# Reading a nanobody interface on a YfiR family protein

The target is a YfiR family protein from Myxococcaceae, or possibly one domain of it. The nanobody's site lies mainly on helices, with neighbouring strands and loops. All structures and binding effects here are predicted by computation, and none comes from an experiment.

Target sequence: MGSQSILRFIPVLAALVLLPGEAWTEAGGPPEAEVKAEFLERFTRFIDWPQGGFKNPEAPFALCLLGRTPLEPYLARMARTRRIKDRSIQVRTLAGPGEVEGCSLVWISPEAAGSLEQVLERTAGKAILTVGDTEGLAARGAHINLKREGTRLTFDINVAQAKRSGLRFSSQLLQLGNLVGGEAPP

Starting nanobody: DVQLVESGGGLVQPGGSLRLSCAASGFSFRFYEMGWFRQAPGKEREFIGAISSGDGSTYYAVSEKGRFTISRDNSKNTLYLQMNSLRPEDTAVYYCAALIYLTGFNPEGADVVYWGQGTLVTVSS

Here is the predicted structure of the unmutated complex.
């Protein structure tokens, strides 16, 4: 009966080896972050950026991250292997909302959701797509917010914001999303 | 790094059954919608069905309903297709796919992110 300390040591060692943190670390964040990164790329296929939204034909698609996000490693992998709008993908981590004006797309993390109003002010009328996954973000004026409904990801689209921006949303994308933002399209 | 490898294809008699497997690696399998497609000789690739990443809800093409069953085992990163009552018309290369839907589970709007290599099923009398 002298195995009590050995049993405690063994469970603690086994728990350290099997901790959920290793699973989170291996995935680079929450397991669904990889799929959310894929949604971002898919949205760009249904939205047109005007010619004046880029400095030249070789300018990258600037994919900007506001706040820390588990999406970053998946977006970095995507940038090494894919293009958006026939452009190289440049992933940028922003120091704050003051840096959004050079972006093609801004991902607004939950920790940065409180900066939304400043982001909207700086992006007003510009061809900069604003996306996040904080509840109600699109209703507050972001273009798109991803949300979980049951076991699936869905998304809201702010119609008024889509019309005010320099971006053109396809009718197909508008039919797929949950429309918010008050005003009906003309 | 991403691989989808189908197995279990082969020659089978009409009226027979076959179970296909698709081993997935290099991505977070449990969070993707997964689907099966097939391509008969001289035909376009056609959708068979898909299974949700979450609750395991399934969709099937109307023509395949009732004979085929899709399942997944997230602990083994494996997708399955059980095919029963096979007919010569089921002869095709069968492909596993990882899918993204922009809204809800919509089998008609599937956007394939990753394709498998394919496995041949021959149904011959």
């Amino acid at each position: 009966m002298g195995s009590q300390s050995i049993l405690r040591f063994i469970p603690v060692l086994a728990a350290l080896v099997l901790l959920p943190g290793e699973a989170w670390t291996e995935a680079g964040g929450p397991p669904e972050a990889e799929v959310k990164a894929e949604f971002l790329e898919r949205f760009t296929r249904f939205i047109d950026w005007p010619q004046g939204g880029f400095k030249n034909p070789e300018a990258p698609f600037a994919l900007c991250l506001l706040g820390r996000t588990p999406l970053e490693p998946y977006l970095a992998r995507m940038a090494r292997t894919r293009r958006i709008k026939d452009r190289s993908i440049q992933v940028r981590t922003l120091a704050g909302p003051g840096e959004v004006e050079g972006c093609s797309l801004v991902w607004i993390s939950p920790e940065a959701a409180g900066s939304l109003e400043q982001v909207l002010e700086r992006t007003a009328g510009k061809a900069i797509l604003t996306v996040g996954d904080t509840e109600g973000l699109a209703a507050r004026g972001a273009h798109i917010n991803l949300k979980r409904e049951g076991t699936r990801l869905t998304f809201d689209i702010n119609v008024a914001q889509a019309k005010r921006s320099g971006l053109r949303f396809s009718s197909q994308l508008l039919q797929l999303g949950n429309l918010v933002g008050g005003e009906a399209p003309p | 790094d991403v691989q989808l490898v189908e197995s279990g294809g082969g020659l089978v008699q009409p009226g027979g059954s076959l179970r296909l497997s698709c081993a997935a690696s290099g991505f977070s399998f449990r969070f993707y919608e997964m689907g099966w497609f097939r391509q008969a000789p001289g035909k376009e690739r056609e959708f068979i069905g898909a299974i949700s990443s979450g609750d395991g809800s399934t969709y099937y093409a109307v023509s395949e309903k009732g004979r085929f069953t899709i399942s997944r085992d997230n602990s083994k990163n494996t997708l399955y297709l059980q095919m029963n009552s096979l007919r010569p018309e089921d002869t095709a290369v069968y492909y596993c796919a990882a899918l993204i839907y922009l809204t809800g589970f919509n089998p008609e709007g599937a956007d394939v992110v990753y394709w498998g290599q394919g496995t041949l099923v021959t149904v011959s009398s």

Residues are numbered sequentially along each chain, not by an antibody scheme. Each trial makes swaps in the parent, the best binder so far.

## CDR1 and the CDR3 loop

Trial 1. What does F31W + L102S do, when Phe31 rests on target Pro31 and Leu102 sits among target Phe39, Arg42, Phe43, Phe46 and Phe155?

Result: Computed binding goes down, and no reliable pose emerges. Small, polar serine probably suits the aromatic cluster poorly, though the tryptophan may also matter.

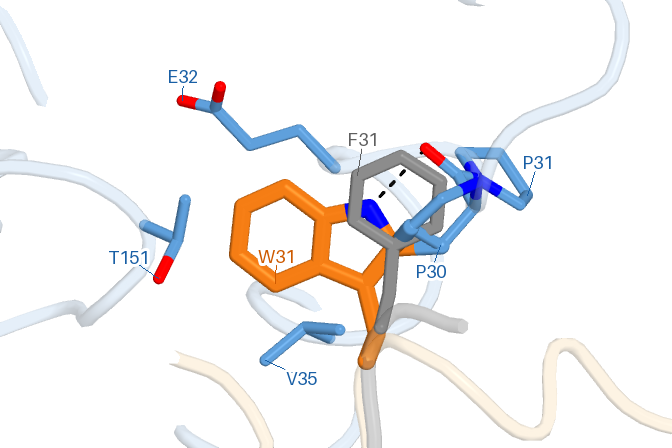
F31W near target Pro31 and Val35, with the old side chain gray, the new one orange and target residues blue. Here and below, any dashes link polar atoms that lie close in one sampled model; a bond that most other predictions lack is treated as absent in the text.

Trial 2. How does Y32N + L102F fare? Tyr32 hydrogen-bonds to target Glu34 and lies against it and Val35, while Leu102 occupies the aromatic cluster.

Result: It ranks worse, with its placement uncertain. Asparagine may be too short to replace tyrosine, or phenylalanine too bulky to replace leucine.

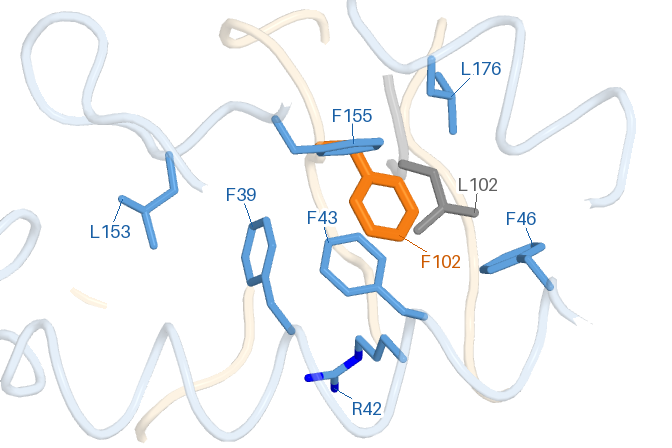
L102F among target Phe39, Phe43, Phe46 and Phe155.

Trial 3. What about V113T + Y114R, where Val113 presses on target Glu38 and Tyr114 grazes target Glu34 and Glu38?

Result: Predicted affinity falls. Arginine near two glutamates looks attractive, but there are no dependable new contacts to explain the outcome.

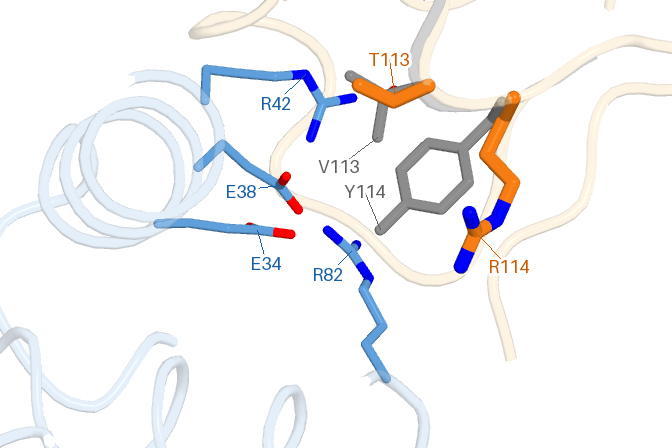
V113T + Y114R laid onto the parent's pose, near target Glu34 and Glu38.

Trial 4. What follows from E33W + I100K? Glu33 has no steady partner, and Ile100 lies against target Glu38 and Phe39.

Result: The variant scores below the parent and cannot be placed reliably. Lysine may bring a charge where nonpolar packing is preferred.

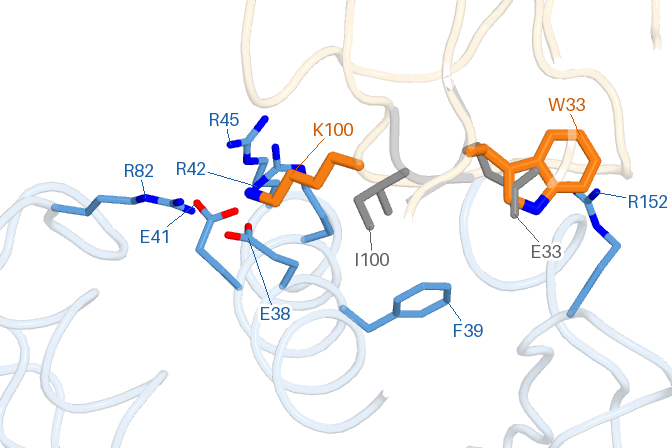
E33W + I100K on the parent's pose, with target Glu38, Phe39 and Arg152.

Trial 5. Where does Y32R + Y101V + V113Q rank? Tyr32 engages target Glu34 and Val35, Tyr101 brushes target Phe39, and Val113 meets target Glu38.

Result: It ranks worse, and its contacts are unresolved. Losing the fit of Tyr32 or Val113 could be responsible.

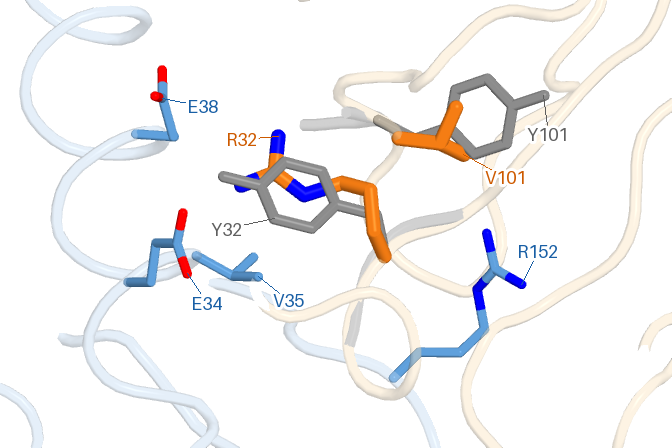
Y32R + Y101V on the parent's pose, with target Glu34, Val35 and Arg152.

Trial 6. What happens with Y101T + V113Y, again changing the binder's contacts with target Phe39 and Glu38?

Result: Computed binding goes down, with no trustworthy pose. Binder position 113 may prefer a compact nonpolar side chain, although its threonine, glutamine and tyrosine variants all carry other swaps.

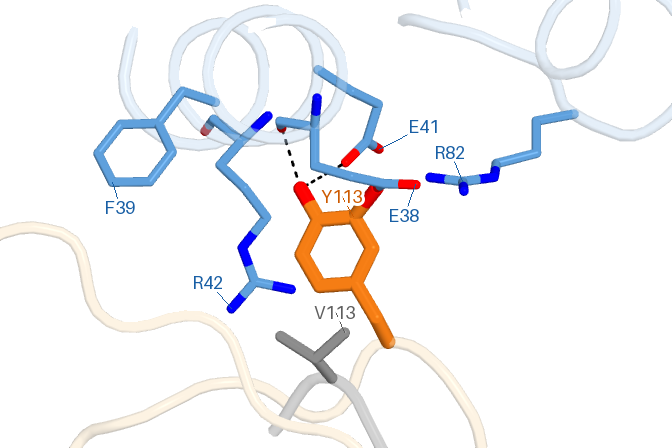
V113Y beside target Glu38, Glu41 and Arg42.

## Around binder position 100

Trial 7. How does E33Y + I100N compare, given that Glu33 lacks a steady contact and Ile100 covers target Glu38 and Phe39?

Result: It scores below the parent, and its position is unclear. Polar asparagine plausibly makes a poor partner for the ring of target Phe39.

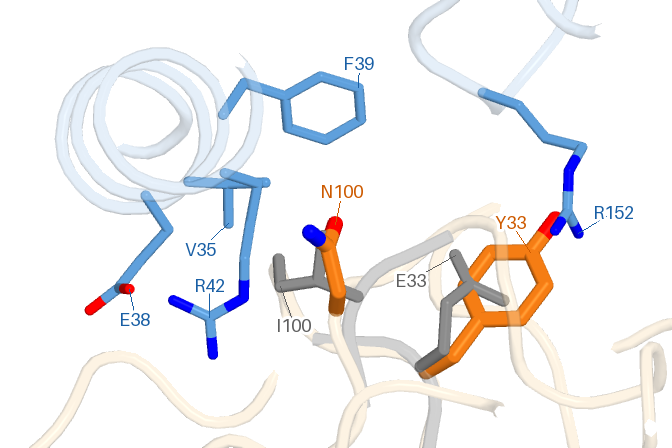
E33Y + I100N on the parent's pose, with target Glu38, Phe39 and Arg152.

Trial 8. What does S28T + G54E + I100P bring? Ser28 hydrogen-bonds to target Glu34, Gly54 in CDR2 has no steady contact, and Ile100 meets target Glu38 and Phe39.

Result: Predicted affinity falls, and no convincing pose appears. Proline may distort CDR3, but the three effects cannot be separated.

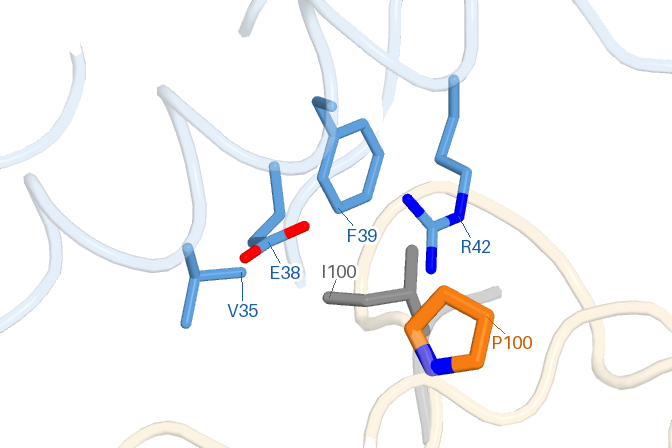
I100P on the parent's pose, near target Glu38 and Phe39.

Trial 9. And I100Y + D111K, with Ile100 on target Glu38 and Phe39, and Asp111 just reaching target Arg42?

Result: The pair ranks worse, leaving the geometry in doubt. Tyrosine could crowd the helix, and lysine could repel target Arg42.

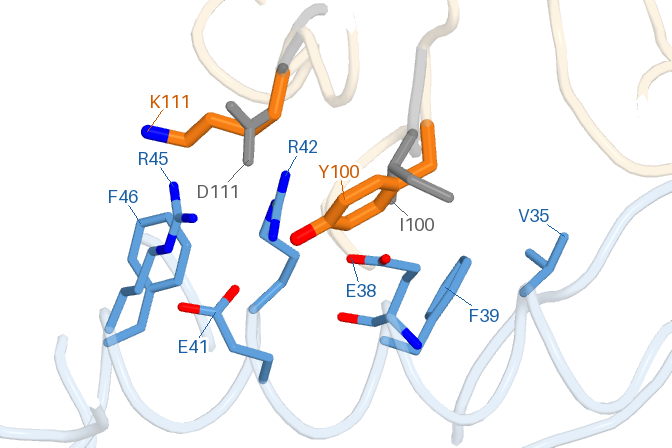
I100Y + D111K on the parent's pose, with target Phe39, Arg42 and Arg45.

## The aromatic cluster and its rim

Trial 10. What comes of G26S + L102Y, where Gly26 skims target Arg77 and Leu102 sits in the aromatic cluster?

Result: Computed binding goes down, so the starting design remains the parent. No pose is dependable, but as with phenylalanine, a ring may fit less well than leucine.

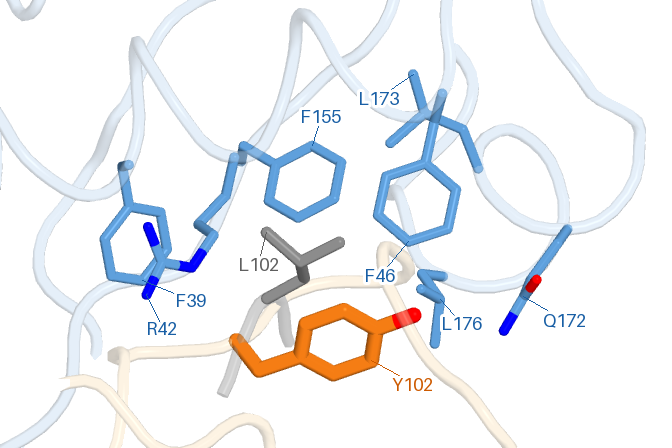
L102Y on the parent's pose, among target Phe39, Phe46, Phe155 and Leu176.

Trial 11. How does Y101F + D111E fare, when Tyr101 only brushes target Phe39 and Asp111 only brushes target Arg42?

Result: Predicted affinity rises, and this variant becomes the parent. In a shifted pose, Glu111 lies against target Arg42 and Phe46, while Phe101 grazes target Phe39 and Leu153. Binder Ile100 gains contact with target Arg42, and Leu102 loses its packing on target Arg42 and Phe43. Glutamate's longer reach is a plausible reason for the gain, though neither swap is tested alone.

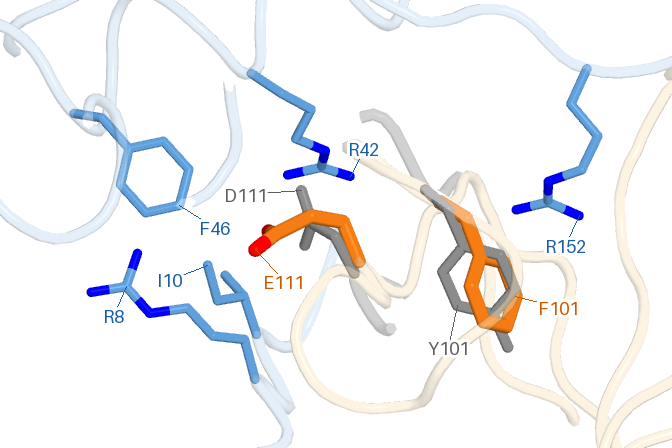
Y101F + D111E with the old binder laid onto the new pose, near target Arg42, Phe46 and Arg152.

Trial 12. What does F31Y + I100V + T103G do? Phe31 rests on target Pro31, and Ile100 on target Glu38, Phe39 and Arg42. Thr103 touches target Leu176 and hydrogen-bonds to its backbone.

Result: It scores above the parent and replaces it. The pose shifts again: Tyr31 keeps target Pro31, Val100 keeps only target Phe39, and Gly103 skims target Arg152, Phe155 and Leu176. Binder Leu102 regains target Arg42. These contacts do not readily explain the gain, though glycine may let the loop settle differently.

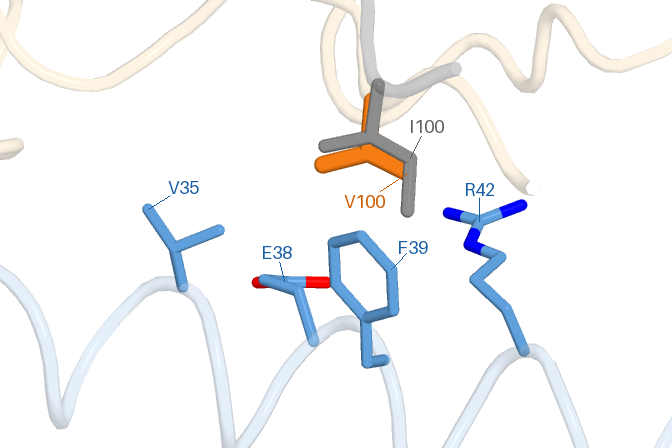
I100V beside target Glu38, Phe39 and Arg42.

## Between the target's helices and strands

Trial 13. What about L102V + Y114R? Leu102 now contacts target Phe39, Arg42, Phe46, Phe155 and Leu176, while Tyr114 grazes target Glu38 and Arg82.

Result: The variant ranks far worse and has no reliable placement. Valine may be too short to fill the cluster, although Y114R also appears in an earlier losing pair.

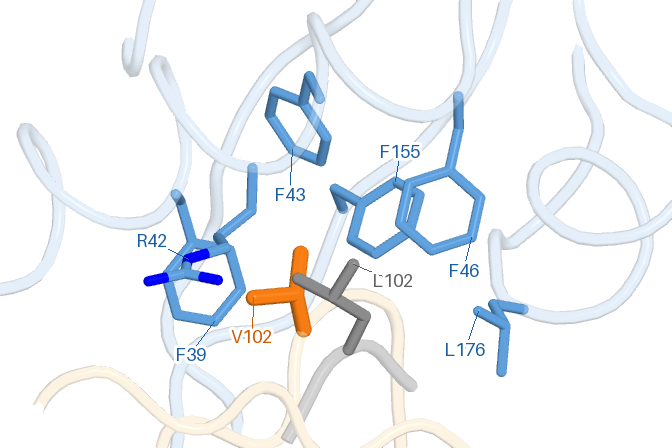
L102V on the parent's pose, among target Phe39, Phe46 and Phe155.

Trial 14. What follows from E33D + V100I, with Glu33 now salt-bridged to target Arg152 and Val100 against target Phe39?

Result: Computed binding goes up, and both swaps carry forward. Asp33 keeps the salt bridge, and the restored Ile100 spans target Glu38, Phe39 and Arg42. That broader packing may help, in which case trial 12 gains despite its valine, but the aspartate could also contribute.

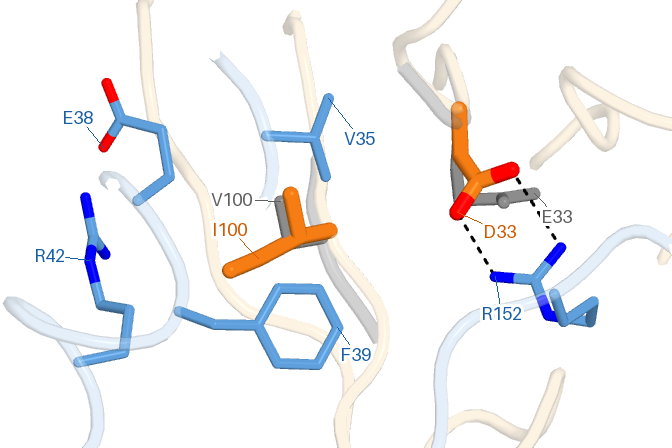
E33D + V100I with target Glu38, Phe39, Arg42 and Arg152.

Trial 15. How does G103R + E111V compare? Gly103 lightly touches target Phe155 and Leu176, while Glu111 lies on target Arg42 and Phe46 and forms a salt bridge with that arginine.

Result: Predicted affinity falls sharply, with no credible pose. Valine cannot keep the salt bridge and arginine may not fit in glycine's space, so either could account for the drop.

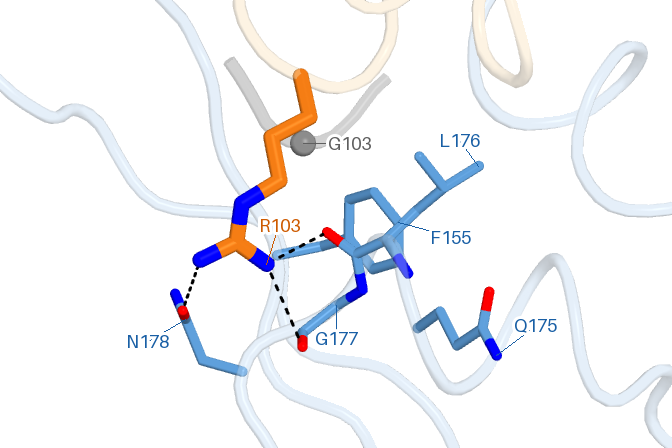
G103R near target Phe155, Gln175 and Leu176.

## The whole interface

The best design comes from trial 14 and ranks far better than the start, with a confidently predicted interface. It carries F31Y + E33D + Y101F + T103G + D111E.

Final nanobody: DVQLVESGGGLVQPGGSLRLSCAASGFSFRYYDMGWFRQAPGKEREFIGAISSGDGSTYYAVSEKGRFTISRDNSKNTLYLQMNSLRPEDTAVYYCAALIFLGGFNPEGAEVVYWGQGTLVTVSS

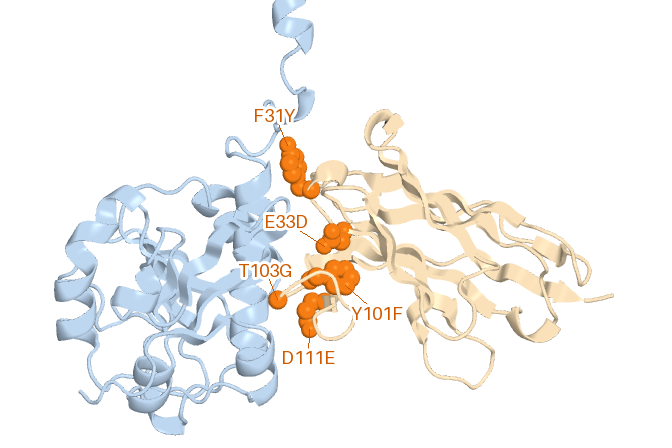
The final complex, with the target pale blue, the binder pale orange and side chains that differ from the start as orange spheres.

What does this target want from a binder? The predictions favor aliphatic side chains in CDR3: Leu102 among target Phe39, Phe46, Phe155 and Leu176, Ile100 across target Glu38, Phe39 and Arg42, and Val113 on target Glu38.

Around that core they favor acids facing arginines, with binder Glu111 at target Arg42 and binder Asp33 at target Arg152. Binder Val112 adds a backbone hydrogen bond to the first arginine, while binder Ser52 and Phe105 engage the second. In CDR1, Ser28 and Tyr32 supply hydrogen bonds to target Glu34, and an aromatic ring at position 31 covers target Pro31.

Because swaps always come in groups, the warnings are inferences. The predictions disfavor smaller or aromatic residues at binder position 102, and polar, charged, aromatic or proline residues at 100. They also argue against replacing Tyr32 or Val113, or giving up the acid at 111.